# Reading the interface between a minibinder and Gp076

The surface of Gp076 that this binder covers runs from a group of helices, across neighboring loops, to a stretch of β-strand. It mixes aliphatic and aromatic side chains with charged ones and exposed backbone. The binder has 64 residues and lays two helices across this surface. All structures and outcomes here are computed predictions, not assay measurements.

Target sequence: MITAPISVPISKNKSLALNLNIYRNAHYQSLNKAKVNFKEAMREQIEPLTAMTTITVRYVLFVGSRRLTDVANVCTVVDKFFMDALVEFGKLPDDNYVHLPKVIYEFGGYDKENPRVEIYIEETQ

Starting binder sequence: KLKKAVDNTKGMIDILKRQLAKIKAQMGDSAYLQKMFANLARALAKLEIDYEEYRAAYNEQQAQ

The two are predicted to dock like this:
């Protein structure tokens, strides 16, 4: 089981929340830095993976507040960053994710102490 | 930098289009899914404008 953050640092005292409301309004340089820092945060969990050709990925969101959350608003950004990281670490070919890895976004519940996205990969033949 | 912005924005547009099609097929009268669709559609519209700006700027840079 792989775990991803739902915010990443972009400077010494500033973090960027990983959701579409932030993504569509942020400067592209901040988004580039967030993606790099997301990749580095995921390195220890991605590097041990064997290279895969076709996968199904399920993203399960755990939120830190009790307000109703649009699961796709967060999981879409995490999906983009995680898939880019998999390709950059050589765990998927560059073009195969374009040919439709199956992707599922689910709401996992509330966890004030550890807001996160749990990522489940199933390799397909 | 600008090449990265073009590529990253295009990738997000592709994901959003896929998710919008999936939600539309499922949403019926669900207020929750209709709200989710509207949020993603708004993000897509903004990113398509950004993509065209980044792509035009990148192409201009390459022509110099």
């Amino acid at each position: 089981m792989i775990t991803a953050p739902i915010s990443v640092p972009i400077s010494k005292n500033k973090s960027l929340a990983l959701n579409l409301n932030i993504y569509r309004n942020a400067h592209y340089q901040s988004l580039n830095k967030a993606k790099v820092n997301f990749k580095e945060a995921m390195r220890e969990q991605i590097e041990p993976l064997t290279a895969m050709t076709t996968i199904t990925v399920r993203y399960v969101l755990f939120v830190g507040s009790r307000r109703l959350t649009d699961v796709a608003n967060v999981c879409t950004v995490v999906d983009k960053f995680f898939m880019d990281a998999l390709v950059e670490f050589g765990k998927l070919p560059d073009d195969n994710y374009v040919h439709l890895p199956k992707v599922i976004y689910e709401f996992g519940g509330y966890d004030k102490e550890n807001p996160r996205v749990e990522i489940y990969i199933e390799e397909t033949q | 930098k600008l090449k990265k912005a073009v590529d990253n924005t295009k990738g997000m547009i592709d994901i959003l289009k896929r998710q919008l099609a999936k939600i539309k097929a499922q949403m019926g009268d669900s207020a929750y899914l209709q709200k989710m669709f509207a949020n993603l559609a708004r993000a897509l519209a903004k990113l398509e404008i950004d993509y065209e700006e980044y792509r035009a700027a990148y192409n201009e840079q390459q022509a110099q």

At the start, the binder's first helix reaches from target Tyr28, past Thr76 and Lys80, to the strand at Val103. Its second helix returns over target Ala72, Leu20 and Arg24. Each variant is made from, and compared with, the parent sequence, meaning the best design up to that point.

## 1. K1V and L16T

Together, K1V and L16T are expected to weaken the complex greatly, and the parent sequence stands. Binder Lys1 only grazes the target, whereas Leu16, in the first helix, rests against target Leu20 and Thr76. A smaller, polar threonine may cover that patch poorly, but the variant has no reliable pose in which to check this.

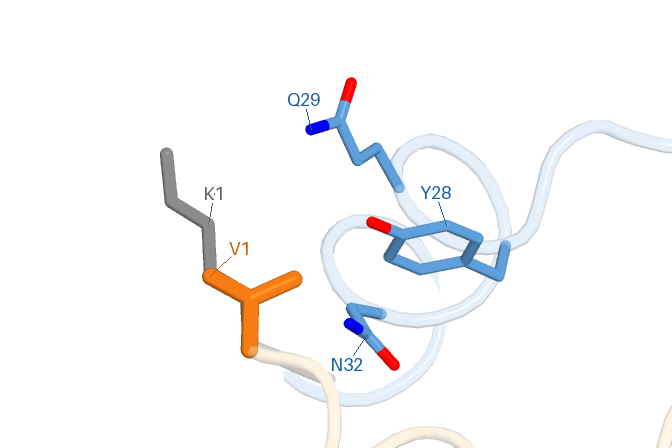
K1V laid onto the earlier pose, with the old side chain gray, the new one orange, and target Tyr28, Gln29 and Asn32 blue. Throughout, dashed lines are the polar contacts of just the one model drawn; some don't hold up in repeat predictions, and the text doesn't count them.

## 2. K1R, L16H and K46V

For predicted binding, K1R, L16H and K46V are very harmful, and none is kept. Binder Leu16 again gives way to something more polar, while valine in the second helix cannot reproduce the hydrogen bond from Lys46 to the backbone of target Arg24. Either change could matter, though the binder cannot be placed with confidence.

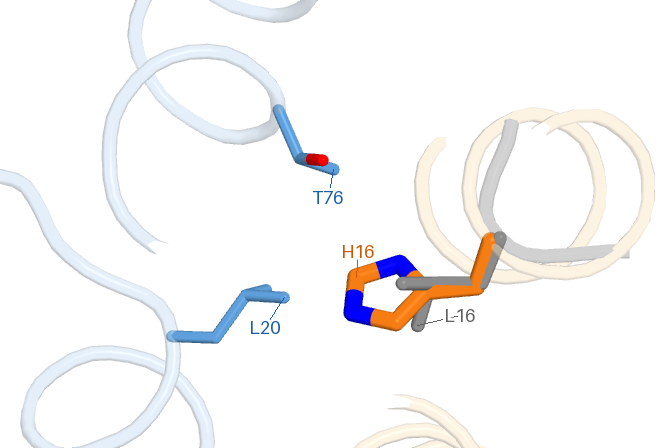
L16H laid onto the earlier pose, beside target Leu20 and Thr76.

## 3. N8H, D50Y and Y54M

Computationally, the binder carrying N8H, D50Y and Y54M binds far less favorably than the parent sequence, which is retained. In the parent, binder Asn8 hydrogen-bonds to target Asn32 and Lys35, Asp50 brushes target Arg24, and Tyr54 lies against target Tyr28. With scattered changes and no dependable pose, the cause remains open.

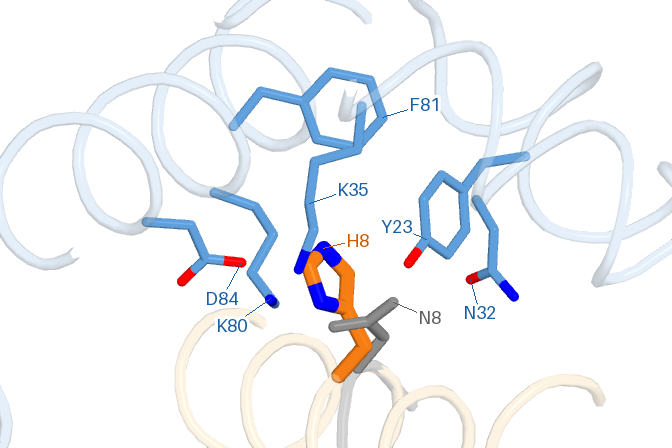
N8H laid onto the earlier pose, among target residues including Tyr23, Asn32 and Lys35.

## 4. K1G and K22H

The short version for K1G with K22H is that predicted binding is far better, so this becomes the parent sequence. Gly1 makes a backbone hydrogen bond to target Tyr28. Binder Lys22 bonded to the backbone of target Val103; His22 instead bonds to that of Pro101 and nestles against Pro101, Lys102 and Val103. A compact ring that both packs and hydrogen-bonds plausibly suits this junction of loop and strand.

The pose also shifts. Binder Gln19 takes over the bond to target Val103, and Asn8 gains a backbone hydrogen bond with target Tyr23 while losing its bond to Lys35. Binder Ala5 and Leu16 leave target Tyr28 and Leu20, respectively. Neither mutation can be credited alone.

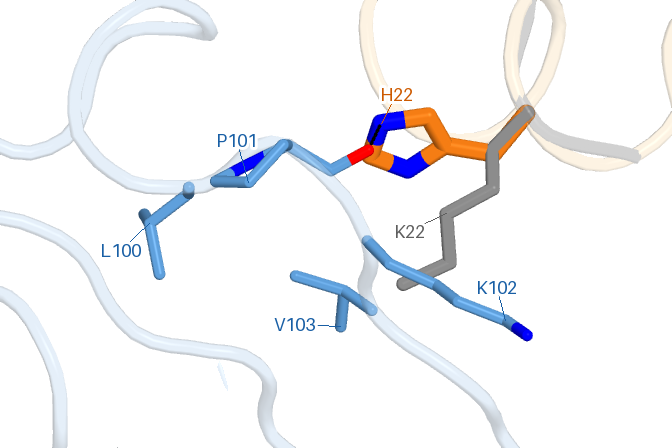
K22H, with the old binder laid onto the new pose, beside target Leu100, Pro101, Lys102 and Val103.

## 5. G1Y and K4Y

G1Y and K4Y are expected to weaken the complex substantially and are dropped. Both tyrosines lean on target Tyr28, as binder Lys4 already did, but the backbone hydrogen bond from position 1 disappears. That bond may be worth more than added aromatic surface, although the contacts hardly explain so large a decline.

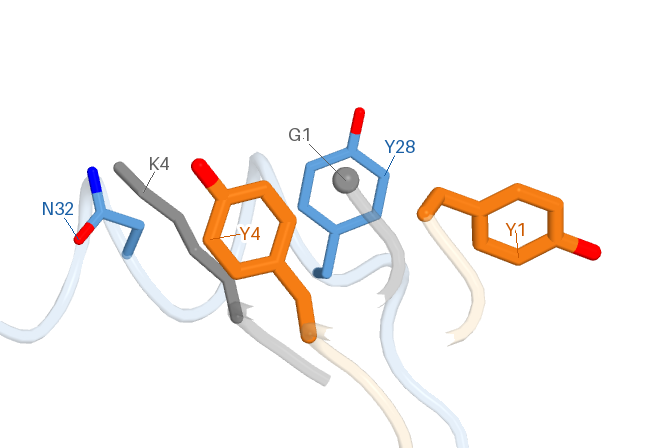
K4Y and G1Y beside target Tyr28 and Asn32.

## 6. G11Y and R18F

For modelled binding, G11Y with R18F is very damaging, so the parent sequence stays. Binder Arg18 forms a salt bridge with target Asp79 and touches Val103, and phenylalanine cannot supply that charge. Binder Gly11 sits just within reach of target Lys80, where a tyrosine may not fit. Both explanations are inferences, since no trustworthy pose emerges.

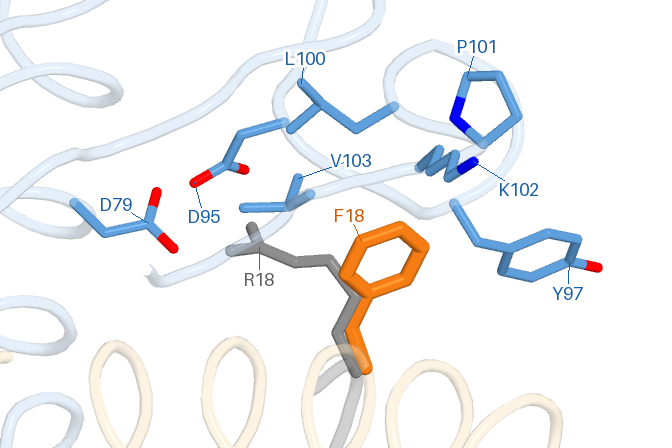
R18F laid onto the earlier pose, near target residues including Asp79, Asp95 and Val103.

## 7. M12F and L40G

The variant with M12F and L40G is computed to bind much less well than the parent sequence and is set aside. Binder Met12 fits among target Leu20, Tyr23, Thr76, Val77 and Lys80, a recess that may accept a flexible chain more readily than a rigid ring. Glycine at binder position 40 removes the side chain covering target Ala72 and could loosen the second helix. The resulting pose is uncertain.

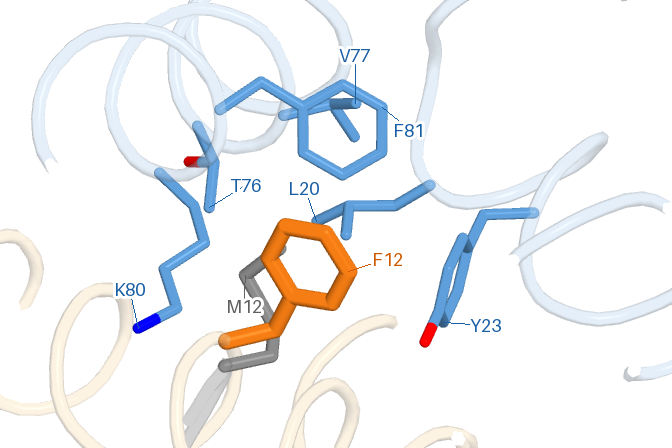
M12F among target Leu20, Tyr23, Thr76, Val77, Lys80 and Phe81.

## 8. Q19K and H22K

In brief, Q19K with H22K predicts far worse binding, and neither is carried forward. Binder Gln19 and His22 hydrogen-bond to the target backbone at Val103 and Pro101, respectively, and both pack along the strand. Lysines can donate hydrogen bonds too, but may be too mobile to preserve this arrangement. Their own contacts cannot be assigned reliably.

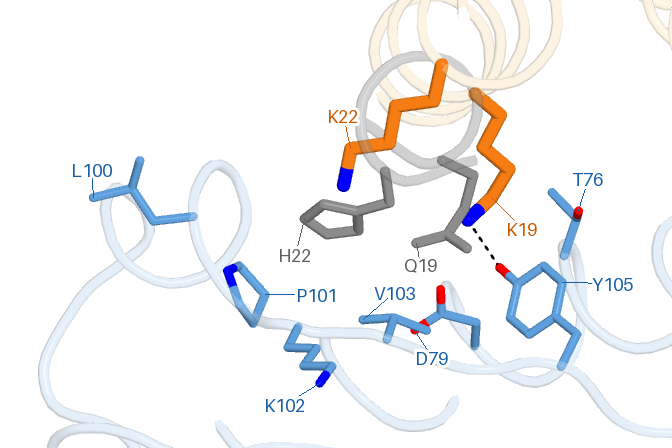
Q19K and H22K near target residues including Asp79, Pro101, Val103 and Tyr105.

## 9. K4E and N8F

K4E and N8F are expected to weaken the complex, leaving the parent sequence in place. Binder Glu4 keeps the contact that lysine made with target Tyr28. Phe8 settles against target Leu31, Asn32 and Lys35, but the backbone hydrogen bond with target Tyr23 is gone. The new packing may not repay that loss, and the charge reversal could also contribute.

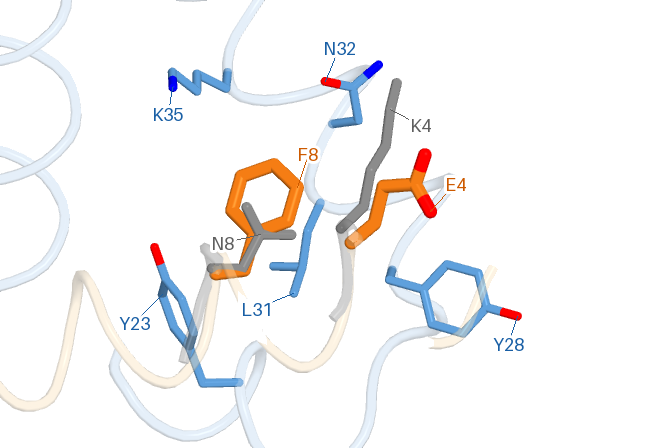
N8F and K4E with target Tyr23, Tyr28, Leu31, Asn32 and Lys35.

## 10. G11Y and M12W

For predicted binding, G11Y with M12W is severely harmful, and the pair is discarded. Large rings replace binder Gly11, near target Lys80, and Met12, in the recess by target Tyr23, and no convincing pose results. Crowding would fit variants 6 and 7 as well, though neither position is ever changed alone.

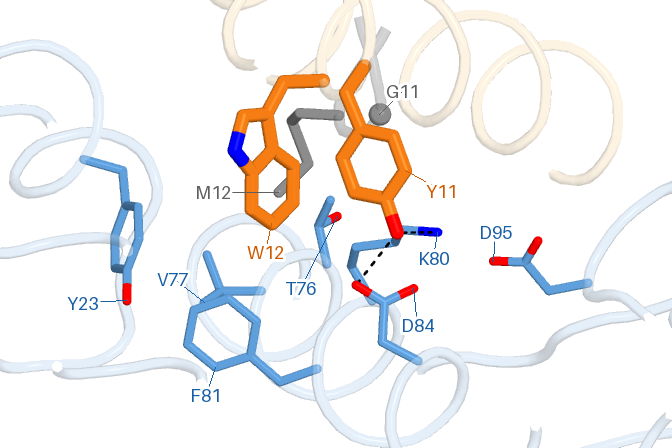
M12W and G11Y among target residues including Tyr23, Thr76, Val77 and Lys80.

## 11. H22F and M36V

Computationally, the binder with H22F and M36V compares unfavorably with the parent sequence and is not kept. Phe22 lacks histidine's hydrogen-bonding nitrogens and loses its hold on target Pro101 through Val103. Binder Met36 spanned target Ala72 and Tyr105, whereas the shorter valine scarcely reaches Ala72. The binder shifts, gaining contacts around target Tyr28 and Asn32 but losing hydrogen bonds to Tyr23 and Val103, apparently a poor exchange.

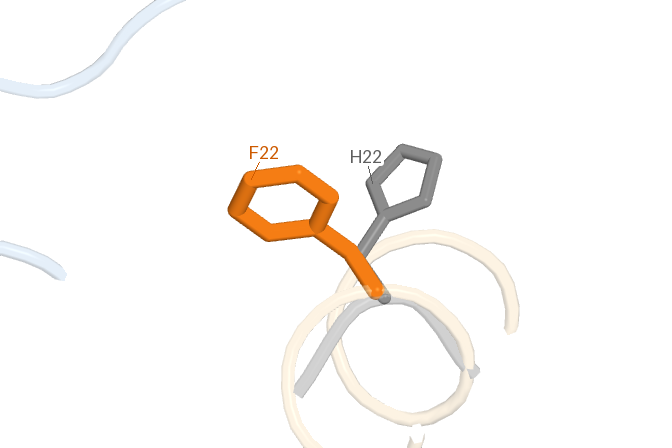
H22F, with the old binder laid onto the new pose and no target residue near enough to draw.

## 12. G1S, H22K and K46N

The verdict on G1S, H22K and K46N is much poorer predicted binding, so the parent sequence holds. The mutations alter the binder's footholds on target Tyr28, the Pro101 segment and Arg24, respectively. Removing binder Lys46 should ease repulsion from target Arg24, but any such benefit seems outweighed. The pose is too uncertain to say more.

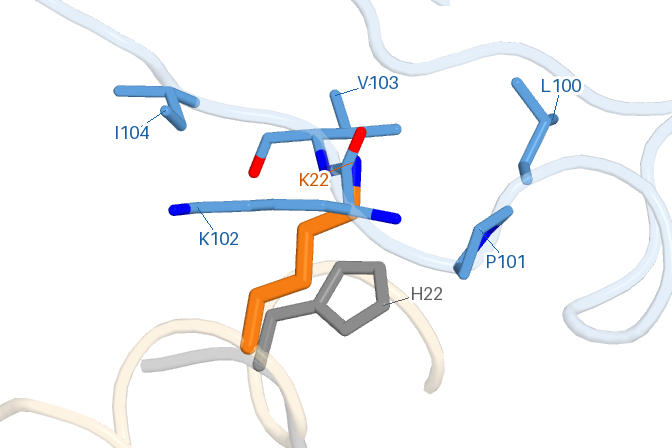
H22K laid onto the earlier pose, beside target Leu100 through Ile104.

## 13. I15H, L47F and R55E

I15H, L47F and R55E are expected to strengthen the complex, and all three enter the parent sequence. Binder Ile15 simply rested on target Lys80; His15 packs against Thr76, Asp79 and Lys80 and hydrogen-bonds to the Thr76 backbone. Binder Phe47 extends leucine's contact with target Arg24 to Leu20 and Tyr23. Position 55 makes no lasting contact before or after.

Elsewhere, binder Arg18 gains a salt bridge to target Asp95, Gln19 bonds to target Asp79, and Leu16 moves from target Thr76 back to Leu20, while binder Met12 releases target Thr76 and Val77. A polar ring among charged neighbors and a larger nonpolar ring on the hydrophobic patch could each help.

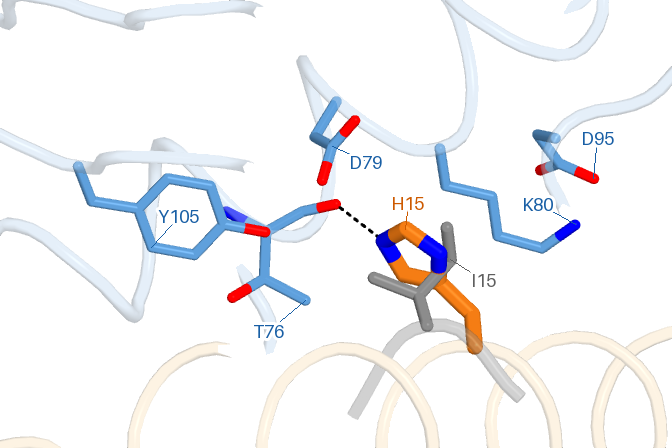
I15H with target Thr76, Asp79, Lys80, Asp95 and Tyr105.

## 14. H15I and H22K

For computed binding, restoring the starting residues with H15I and H22K is very harmful, and both histidines stay. Binder Ile15 retains only target Lys80, losing the backbone bond to Thr76. Lys22 merely skims the target's Pro101 to Val103 segment, where histidine packed and also reached Tyr97. This suggests that at least one histidine matters considerably.

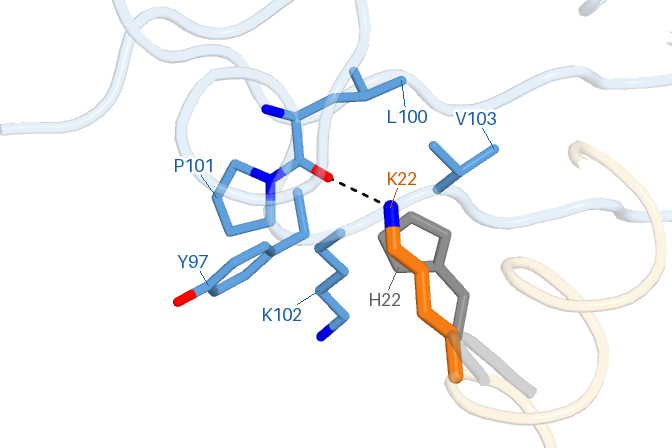
H22K beside target Tyr97, Leu100, Pro101, Lys102 and Val103.

## 15. M12I, H22F and Q26I

The binder carrying M12I, H22F and Q26I is modelled to bind far less favorably than the parent sequence, which remains. Ile12 keeps methionine's target partners, and Phe22 this time lies along target Pro101 to Val103, though it misses Tyr97. Binder Gln26 touched target Lys102 and bonded to the Val103 backbone; isoleucine does neither. Binder Gln19 turns to that backbone, giving up its bonds to target Asp79 and Tyr105. The disturbed polar network may account for the decline.

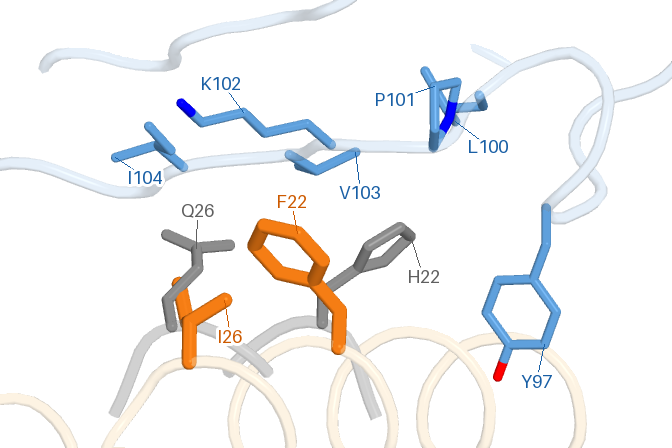
H22F and Q26I beside target Tyr97 and Leu100 through Ile104.

## 16. M36I and K46L

Put briefly, M36I with K46L gives far worse predicted binding and is dropped. Binder Ile36 holds target Ala72 but, like valine earlier, falls short of Tyr105. Leu46 packs against target Arg24 as lysine did. Lost reach at position 36 may contribute, but these modest contact changes do not fully explain the size of the effect.

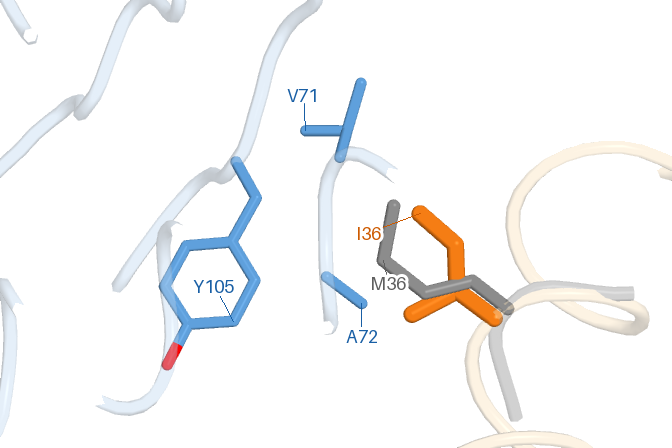
M36I with target Val71, Ala72 and Tyr105.

## 17. A5T and Q19R

A5T and Q19R are expected to strengthen the complex, and both join the parent sequence. Binder Gln19 hydrogen-bonded to target Asp79 and Tyr105; Arg19 instead forms salt bridges with target Asp79 and Asp95 and packs against Asp79 and Val103. Thr5, like alanine, only brushes target Tyr28. Binder Asn8 gains a bond to target Asn32, while the histidines shed some packing.

Arginine is the likelier contributor, although it is not tested alone. Its broad guanidinium group can span neighboring carboxylates. Lysine here accompanied a large predicted loss in variant 8, but that variant had a different parent and also replaced His22.

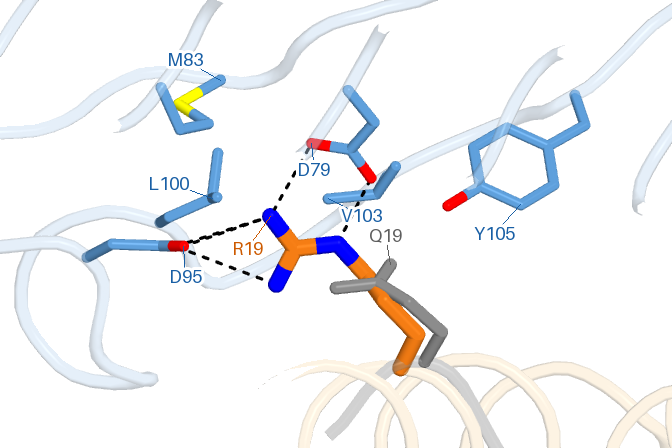
Q19R among target residues including Asp79, Asp95, Val103 and Tyr105.

## 18. H22K and M36L

For predicted binding, H22K with M36L is harmful, and the parent sequence is kept. Binder Leu36 preserves the contacts with target Ala72 and Tyr105. Lys22 keeps the bond that histidine now makes to the backbone of target Leu100, but trades packing on Tyr97 and Lys102 for Leu100 and Pro101. Histidine's shape may therefore matter alongside its hydrogen bond, though a cost from leucine cannot be excluded.

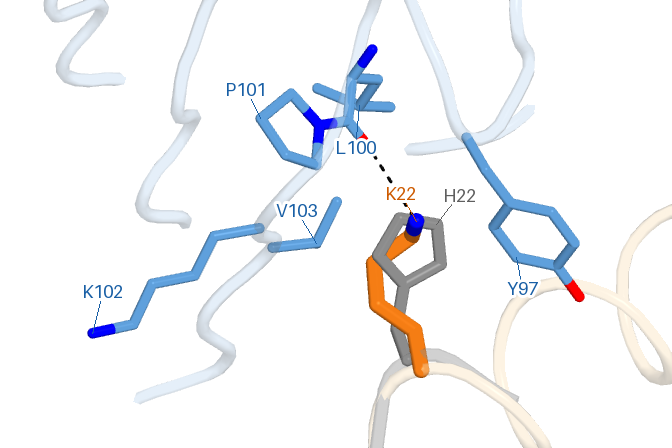
H22K with target Tyr97 and Leu100 through Val103.

## The best design and what Gp076 asks of a binder

The best design is variant 17, which carries K1G, A5T, I15H, Q19R, K22H, L47F and R55E. It is predicted to bind far better than the start, and its interface is modelled with confidence.

Final binder sequence: GLKKTVDNTKGMIDHLKRRLAHIKAQMGDSAYLQKMFANLARALAKFEIDYEEYEAAYNEQQAQ

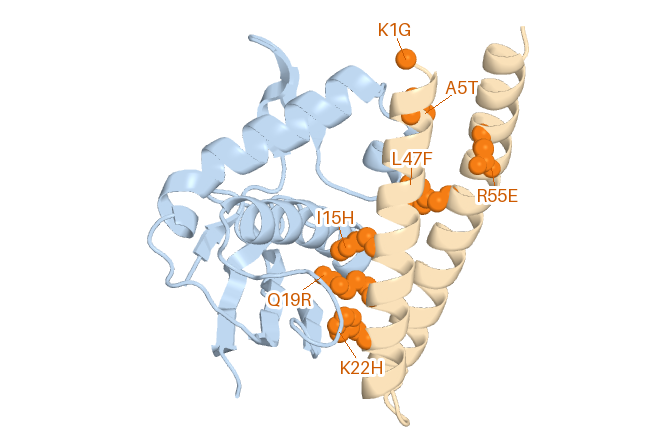
The whole final complex, with the target pale blue, the binder pale orange, and side chains that differ from the start as orange spheres.

The predictions favor nonpolar cover for the target's helices. Binder Met12, Leu16 and Phe47 gather around target Leu20, with Met12 and Phe47 also reaching Tyr23. Binder Met36 and Leu40 cover target Ala72, and the methionine is long enough to touch Tyr105.

Beside that patch, they favor polar groups matched to the target's acids and backbone. Binder Arg19 pairs with target Asp79 and Asp95, while binder His15, Arg18, His22 and Gln26 bond to the target backbone at Thr76, Asp95, Leu100 and Val103, respectively. At the other end, a small Gly1 and a polar Asn8 on the binder engage target Tyr28, Tyr23 and Asn32.

On the binder, the predictions disfavor bulky rings at positions 11 and 12, polar replacements for Leu16, β-branched residues at 36, and nonpolar substitutes at 8, 18 and 26. Because mutations always come in groups, each preference is an inference. The most repeated is for histidine at binder position 22: every variant that exchanges it for lysine or phenylalanine is predicted to bind less well.